Interviewer: Start with the surface the binder covers. The target is a bacterial Roadblock/LAMTOR2 domain-containing protein, and the binder is a nanobody.
Target sequence: MNIQKLNGCLEGLRKDLGDGLLASSIVSTDDGQVLVATDRSNTAGATLLNEITASIREGLKTYPVELGQYYYIDVAGNMGILAIPFGDYQWAIVVNKKQVKLGLLLNVVLPNIINAFEDAVVS
Starting nanobody: EVQLVESGGGLVQPGGSLRLSCAASDYISNFLETGWYRQAPGKGREFVAAIYYDGFTNYADSVKGRFTISRDNSKNTVYLQMNSLRAEDTAVYYCAARDLDDLARRYWGQGTQVTVSS

Predicted starting complex, target first:
Amino acid sequence: MNIQKLNGCLEGLRKDLGDGLLASSIVSTDDGQVLVATDRSNTAGATLLNEITASIREGLKTYPVELGQYYYIDVAGNMGILAIPFGDYQWAIVVNKKQVKLGLLLNVVLPNIINAFEDAVVS
Amino acid sequence: EVQLVESGGGLVQPGGSLRLSCAASDYISNFLETGWYRQAPGKGREFVAAIYYDGFTNYADSVKGRFTISRDNSKNTVYLQMNSLRAEDTAVYYCAARDLDDLARRYWGQGTQVTVSS
Repeated sequence: MNIQKLNGCLEGLRKDLGDGLLASSIVSTDDGQVLVATDRSNTAGATLLNEITASIREGLKTYPVELGQYYYIDVAGNMGILAIPFGDYQWAIVVNKKQVKLGLLLNVVLPNIINAFEDAVVS
Repeated sequence: EVQLVESGGGLVQPGGSLRLSCAASDYISNFLETGWYRQAPGKGREFVAAIYYDGFTNYADSVKGRFTISRDNSKNTVYLQMNSLRAEDTAVYYCAARDLDDLARRYWGQGTQVTVSS
């Protein structure tokens, strides 16, 4: 797993979402370090999202069920947050809901970027 | 195998200062980032500060404004200047680096004790 492959994931996402992409980063969940980002100076949200993912996993144990490939947070206003945990890494994505239709995001964009992300992590 | 060696830990009074050093056995430009983590007794390891290959720096909120990370590429050494130390800063401080060509590969030092006590 190298920086060029992870930047390739961010570039592919930018092509798919255009100006509808507000921010994106891939972080290590072990140490909280940002591996790649659209803006490395704005990473506090990615650290918080790692904690949210951990809380979701803990809460789901009480059913029990396991977290799948992603979750989406509908933020009040015009933002949506998409989290894609895989292995020891997480891809955090913030979109503008006015520009990114949820159906396109979840049914077309998401499957492709999950595959690209998983391939980048394992290769 | 890359080796990281921390030095500069010790006992210091509250409000005092220490400077930690992390000497690498390889060029620090071969790392994505080099940074400091700390672990207090009975707690998990937490991020403190990192300096990236291009000079970008990142700090935990608990140390912003008090700690400064820097590097000297000619000495393959990363420094943590710790000012205005508090009892809560008492921990073993570990240097860590991430390989730039394989981001899954990390290297850890053995740690240096910092104790802040009256």
What does the covered patch look like?

Designer: It is a mixed surface. The target offers greasy side chains at I3, L6 and L35, acidic loop residues at D30 and D31, polar Q33 beside them, and basic R40 next to S41. The starting nanobody meets these with all three CDR loops and a few framework residues. In CDR2, D54 forms a salt bridge with the target's R40, and Y52 hydrogen-bonds to Q33. In CDR3, R98 and R106 pair with D31, while L103 lies near the target's first residues. Numbering runs straight along each chain. A computed interface score, not an experiment, stands behind every effect on binding described here, and the structures are models too.

Interviewer: The first candidate carries two mutations, F to G at position 56 and R to K at position 106. Does it represent an improvement in binding to the target?

Designer: No, a large regression is predicted. In the starting design, F56 in CDR2 rests against the target's R40 and S41, and R106 in CDR3 forms a salt bridge with D31. K106 keeps the positive charge, while G56 has no side chain to offer. The model can't place this variant reliably, though, so the contacts don't explain the drop or divide the blame. The starting design remains the running best.

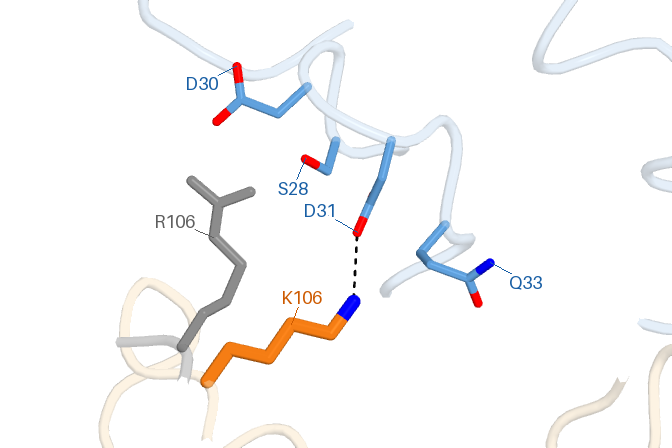
Close-up of R to K at position 106, with the old side chain in gray, the new one in orange and the target's S28, D30, D31 and Q33 in blue. Each close-up shows one of several predicted models, with close polar atoms joined by dashes; the text goes by what most predictions agree on, which may be fewer bonds.

Interviewer: Next, L to Y at position 32 together with D to N at position 101. Were the binder to carry both, how would it fare against the running best?

Designer: Likely on par, by the predictions. L32 in CDR1 sits against the target's L35. Y32 leans on I3 instead and its side chain hydrogen-bonds to the backbone of L35. Position 101 in CDR3 only grazes M1 and N2, before and after. Perhaps the tyrosine's new polar contact merely offsets the lost greasy one. The candidate is not carried forward.

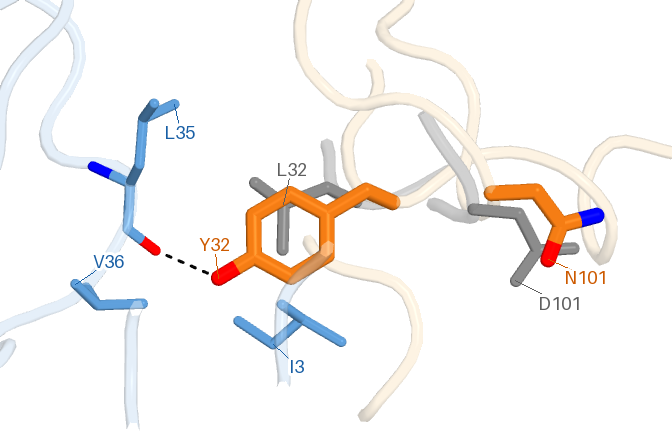
Close-up of L to Y at position 32 and D to N at position 101, with the target's I3, L35 and V36.

Interviewer: Now E to V at position 33, again with D to N at position 101. Should I expect a boost in binding?

Designer: Yes, a boost is predicted, and this candidate becomes the running best. E33 in CDR1 touches the target's Q33 but also sits near D31, another negative charge. V33 keeps the contact with Q33 and removes that likely repulsion, which is a plausible reason for the gain. N101 still makes only glancing contact, though its share isn't isolated. Elsewhere, the binder's Y53 now reaches the target's I3 and R98 hydrogen-bonds to S28, while F47 loses its contact with Q33.

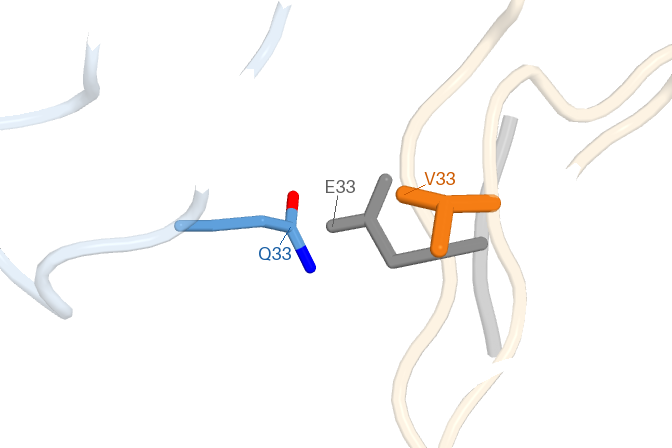
Close-up of E to V at position 33, beside the target's Q33.

Interviewer: The next candidate has L to A at position 103 and A to L at position 104. Describe how it binds compared with the running best.

Designer: It is predicted to bind far more weakly. In the running best, L103 in CDR3 nestles among the target's M1, N2, I3 and L6, and its backbone hydrogen-bonds to the backbone of M1. A103 loses all of that and touches Y89 instead. Its neighbor L104 gains contact with D88 and Y89, including a hydrogen bond from its own backbone to Y89. The likely trouble is that alanine is too small to replace leucine's greasy contact, but the two mutations aren't separated. The running best stays.

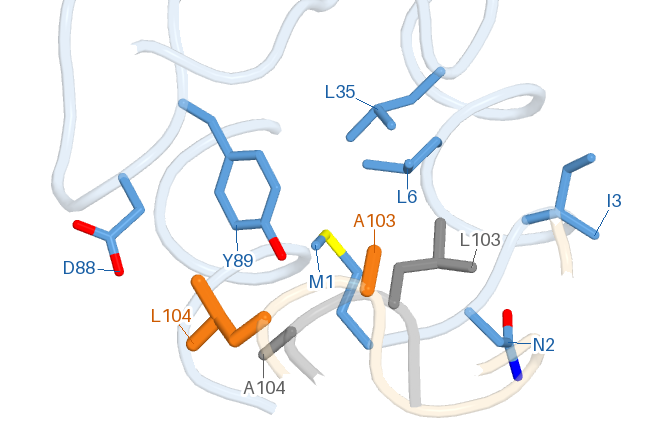
Close-up of L to A at position 103 and A to L at position 104, with the target's M1, N2, I3, L6, L35, D88 and Y89.

Interviewer: Take D to K at position 54 with L to S at position 100. Can you tell me whether the pair improves or worsens binding?

Designer: It worsens it, by a large predicted margin, so the running best is unchanged. D54 in CDR2 forms a salt bridge with the target's R40. K54 brings a positive charge to a positive partner and holds no lasting contact, so charge repulsion is a reasonable inference. Position 100 in CDR3 has no steady target contact as leucine and merely skims I3 as serine. The binder's Y53 and R98 also lose their contacts with I3 and S28.

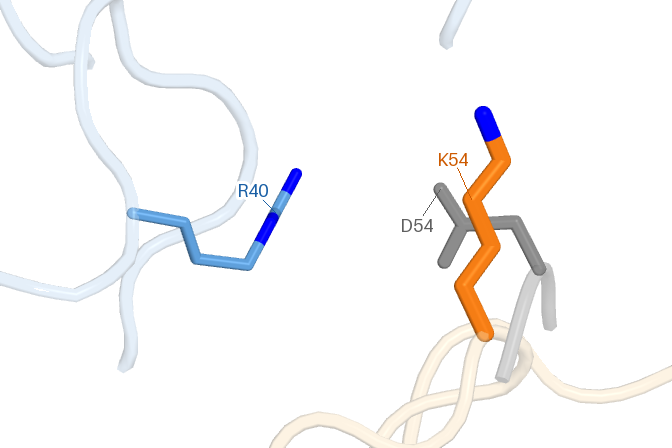
Close-up of D to K at position 54, facing the target's R40.

Interviewer: What happens to affinity when V to N at position 33 and A to G at position 104 are introduced?

Designer: Affinity is predicted to fall, plainly but not drastically, and the running best holds. V33 rests against the target's Q33, and N33 exchanges that for a hydrogen bond to the same residue. The new bond evidently doesn't rescue the candidate. Position 104 in CDR3 lightly brushes M1 and Y89 with either residue. The contacts don't settle which mutation costs more.

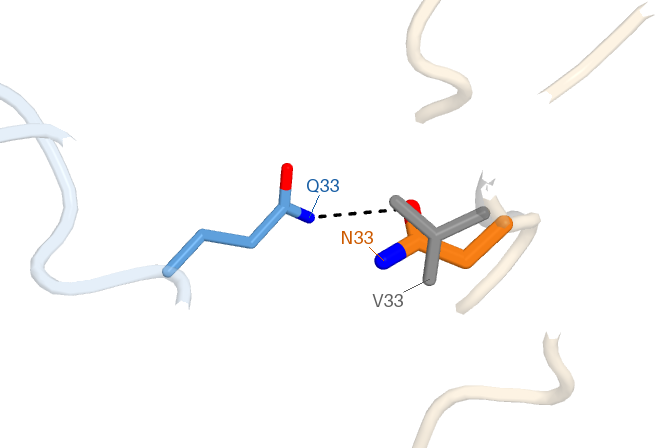
Close-up of V to N at position 33, beside the target's Q33.

Interviewer: Next come D to N at position 54 and A to G at position 104. Does this variant represent an improvement?

Designer: No, a large regression is predicted, and the running best stays. N54 is close to aspartate in size but carries no charge, and the salt bridge with the target's R40 disappears with nothing steady in its place. That loss is the likeliest reason. G104 keeps the same faint contact with M1 and Y89, though it could still contribute. R98 also gives up its hydrogen bond to S28, and L103 its contact with M1.

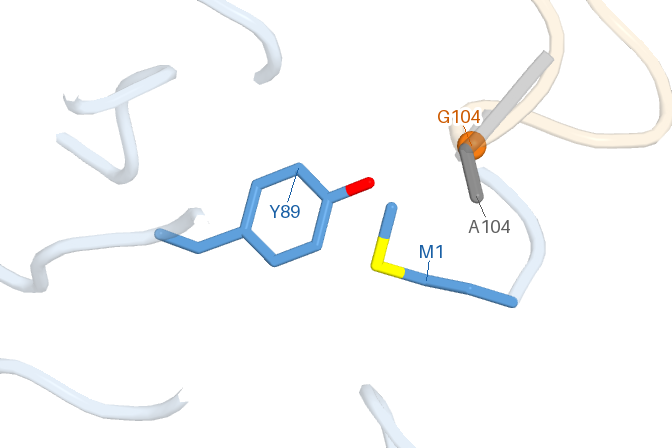
Close-up of A to G at position 104, near the target's M1 and Y89.

Interviewer: Now L to Y at position 32 with F to G at position 56. Were the binder to carry both, how would it fare relative to the running best?

Designer: Likely better, according to the predictions, and it takes over as the running best. Y32 touches both I3 and L35 on the target, and its side chain hydrogen-bonds to the backbone of L35. G56 keeps only a slight brush with R40, where F56 had covered R40 and S41. A tyrosine that combines greasy and polar contact may outweigh that loss, but the pair is tested only together. D102 in CDR3 also gains a side-chain hydrogen bond to the backbone of M1, while Y53 and L103 lose some contact.

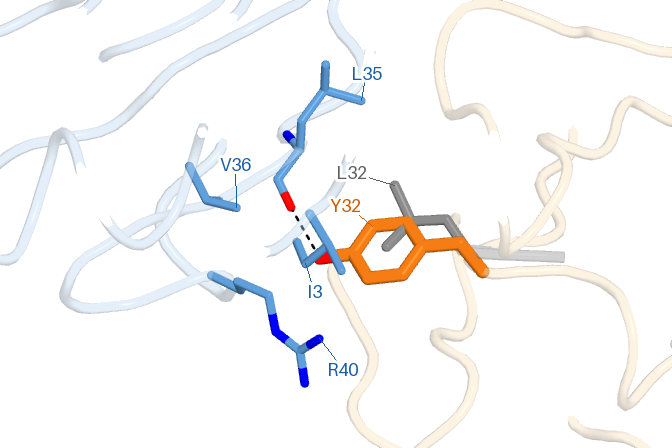
Close-up of L to Y at position 32, with the target's I3, L35, V36 and R40.

Interviewer: From there, D to P at position 54 and G to Y at position 56. Should I expect a boost?

Designer: No, expect a steep decline, on the model's evidence. Y56 both hydrogen-bonds to the target's R40 and lies against it, so position 56 gains contact. P54, however, can't form the salt bridge that D54 made with that same arginine, and it makes no steady contact of its own. The lost charge pairing probably matters more than the added aromatic ring. The binder's Y52 also comes away from R40. The running best keeps D54 and G56.

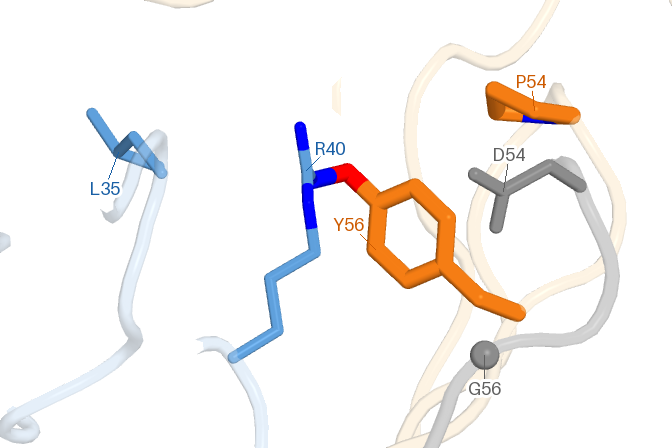
Close-up of G to Y at position 56 and D to P at position 54, with the target's L35 and R40.

Interviewer: Then G to F at position 56, with L to I at position 100. Describe how this variant binds compared with the running best.

Designer: It is predicted to bind more tightly, and it becomes the running best. F56 again covers the target's R40 and S41, which glycine, lacking a side chain, can't do. That broad aromatic contact is the likely source of the gain. Position 100 has no steady target contact as either leucine or isoleucine, so the contacts give it no clear role, though it isn't tested alone.

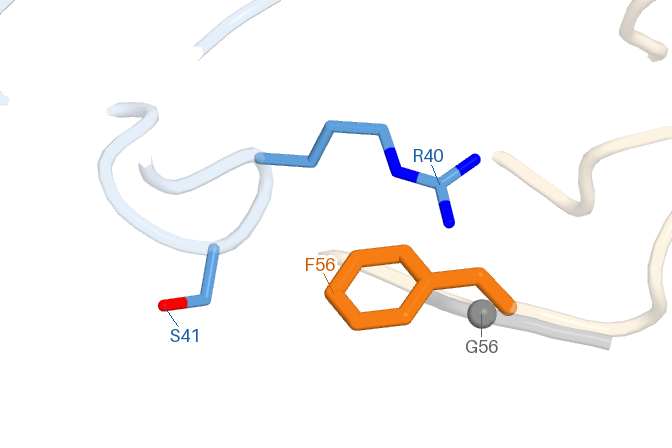
Close-up of G to F at position 56, over the target's R40 and S41.

Interviewer: Consider Y to L at position 32 and L to G at position 103. Can you tell me whether they improve or worsen binding?

Designer: They worsen it, and the predicted drop is large. L32 still touches the target's I3 but loses L35 and the hydrogen bond to its backbone. G103 keeps the backbone pairing with M1 but has no side chain to set against I3. Both changes strip away greasy contact, a likely cause, though neither can be singled out. Y52 also loses its contacts with Q33 and R40. The running best stands.

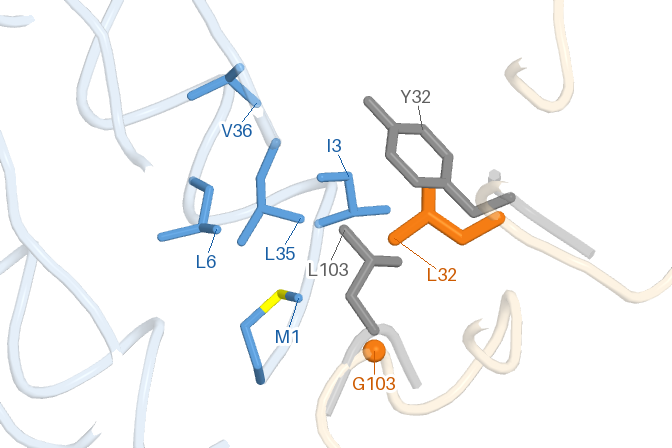
Close-up of L to G at position 103 and Y to L at position 32, with the target's M1, I3, L6, L35 and V36.

Interviewer: What happens to affinity when Y to K at position 52 and D to L at position 54 go in?

Designer: Affinity is predicted to fall sharply, and the running best is kept. Y52 in CDR2 hydrogen-bonds to the target's Q33 and to the backbone of V34, and its ring lies against R40. D54 supplies the salt bridge to R40. The replacements put a positive charge and a neutral, greasy residue near that arginine, which looks unfavorable. Since the model finds no dependable placement for this variant, its contacts can't confirm the reason.

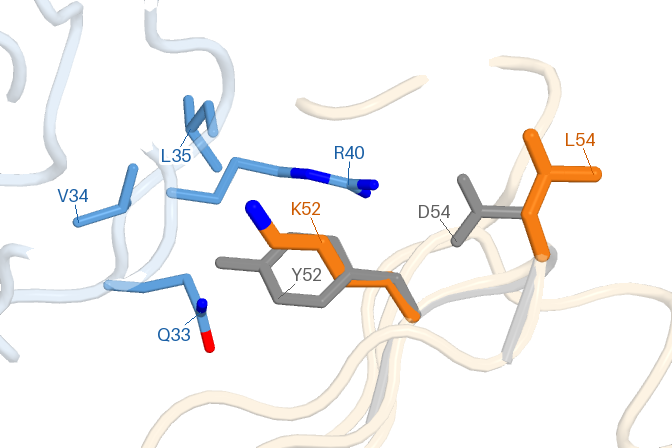
Close-up of Y to K at position 52 and D to L at position 54, laid onto the earlier design's pose, with the target's Q33, V34, L35 and R40.

Interviewer: Next, Y to S at position 52 and N to D at position 101. Does this variant represent an improvement?

Designer: No, the prediction is a large regression, so nothing is carried forward. S52 manages a hydrogen bond to the target's R40 but loses Q33 and the backbone of V34. Serine is probably too small to span what tyrosine covers. D101 still only skims the target. Nearby, the binder's F47, N58 and Y59 all lose contact with T43.

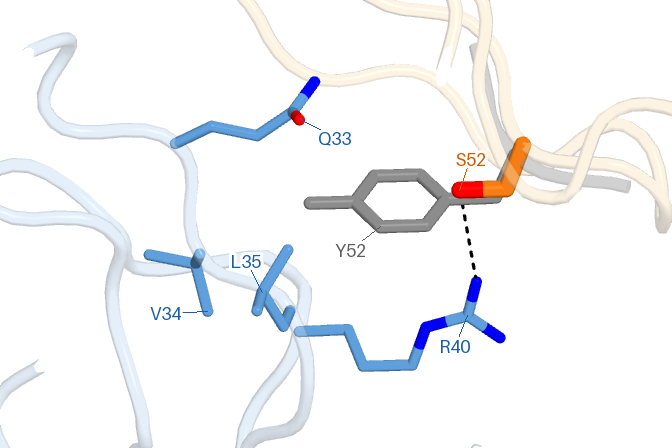
Close-up of Y to S at position 52, with the target's Q33, V34, L35 and R40.

Interviewer: Now Y to K at position 32 with D to T at position 54. How would the binder fare relative to the running best?

Designer: Likely much worse, by the predictions, and the running best remains. Y32 holds I3, L35 and the backbone of L35, while D54 holds R40. Lysine is a poor match for a greasy patch, and threonine has no charge to offer the arginine. Those are only inferences, because this variant has no trustworthy modelled position.

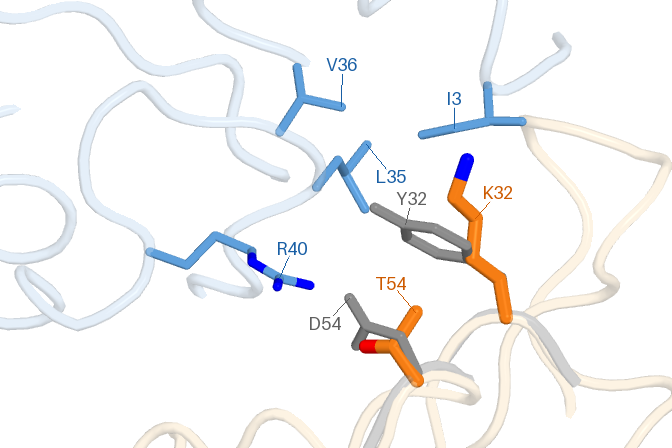
Close-up of Y to K at position 32 and D to T at position 54, laid onto the earlier design's pose, with the target's I3, L35, V36 and R40.

Interviewer: Take D to Y at position 54 and A to S at position 104. Should I expect a boost?

Designer: No, expect a marked decline, as modelled. Y54 does lie against the target's R40, but it can't replace the salt bridge, so contact without negative charge seems insufficient here. S104 stays against M1, just as A104 does. Y52 also loses its contacts with Q33 and R40. The running best is unchanged.

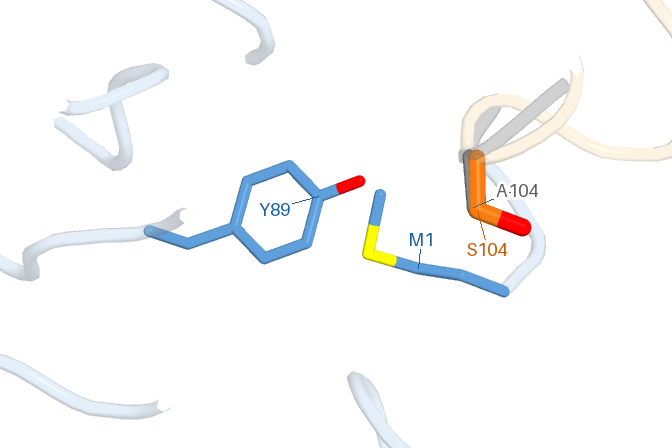
Close-up of A to S at position 104, with the target's M1 and Y89.

Interviewer: And Y to H at position 52 with R to Y at position 106. Describe how that variant binds compared with the running best.

Designer: It is predicted to bind far more weakly. H52 merely grazes Q33, V34 and R40, where Y52 makes firm contact. R106 forms salt bridges with the target's D30 and D31, while Y106 keeps only a hydrogen bond and ring contact with D31. Losing a positive charge opposite two acids is a likely cost, but so is losing the tyrosine, and the pair can't be split.

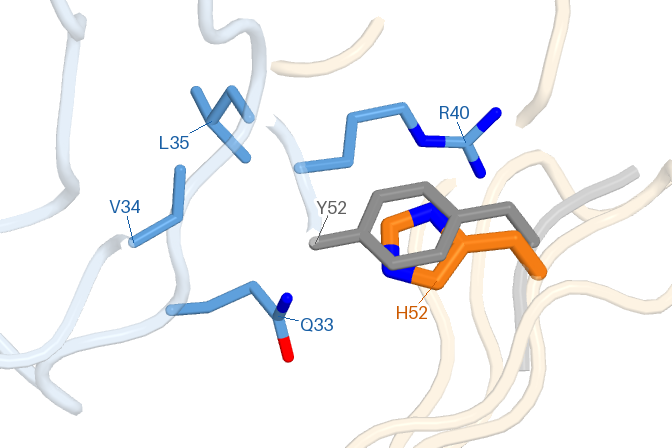
Close-up of Y to H at position 52, with the target's Q33, V34, L35 and R40.

Interviewer: Which design finishes as the overall best?

Designer: The one carrying F56 and I100, along with Y32, V33 and N101 from earlier rounds. It is predicted to be far better than the starting design. Position 56 ends as the phenylalanine it began with.
Final nanobody: EVQLVESGGGLVQPGGSLRLSCAASDYISNFYVTGWYRQAPGKGREFVAAIYYDGFTNYADSVKGRFTISRDNSKNTVYLQMNSLRAEDTAVYYCAARDINDLARRYWGQGTQVTVSS

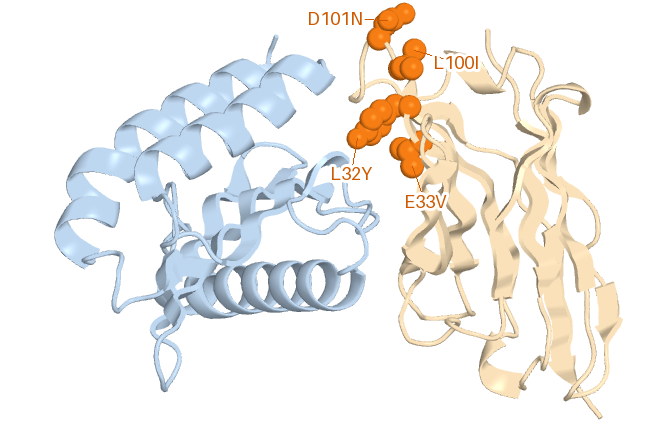
The whole final complex, with the target in pale blue, the binder in pale orange and the side chains that differ from the start as orange spheres.

Interviewer: So what does this target want from a binder?

Designer: The predictions favor a negative charge facing the target's R40, and D54 provides it. Lysine, asparagine, proline, leucine, threonine and tyrosine there all coincide with large losses, though always beside a second mutation. Next to it, position 52 favors tyrosine, since lysine, serine and histidine all appear in much weaker candidates. Phenylalanine at 56 adds cover over R40 and S41. Glycine there is tolerated in one improved candidate, so this position looks helpful rather than essential.

For the greasy patch around I3 and L35, the predictions favor tyrosine at 32, but with some doubt: it is neutral in one background and part of a gain in another. Lysine there looks risky. Leucine at 103 suits the target's first residues, and cutting it to alanine or glycine accompanies large losses.

Near the acidic D30 and D31, avoid adding negative charge. Valine at 33 looks better than glutamate or asparagine, and arginine at 106 is the safest choice, as both lysine and tyrosine sit in poor candidates. R98 makes similar contacts but is never varied, so its importance is only inferred. Positions 100, 101 and 104 touch the target lightly, and their own effects remain unresolved. Whether any of these designs truly binds is still unknown.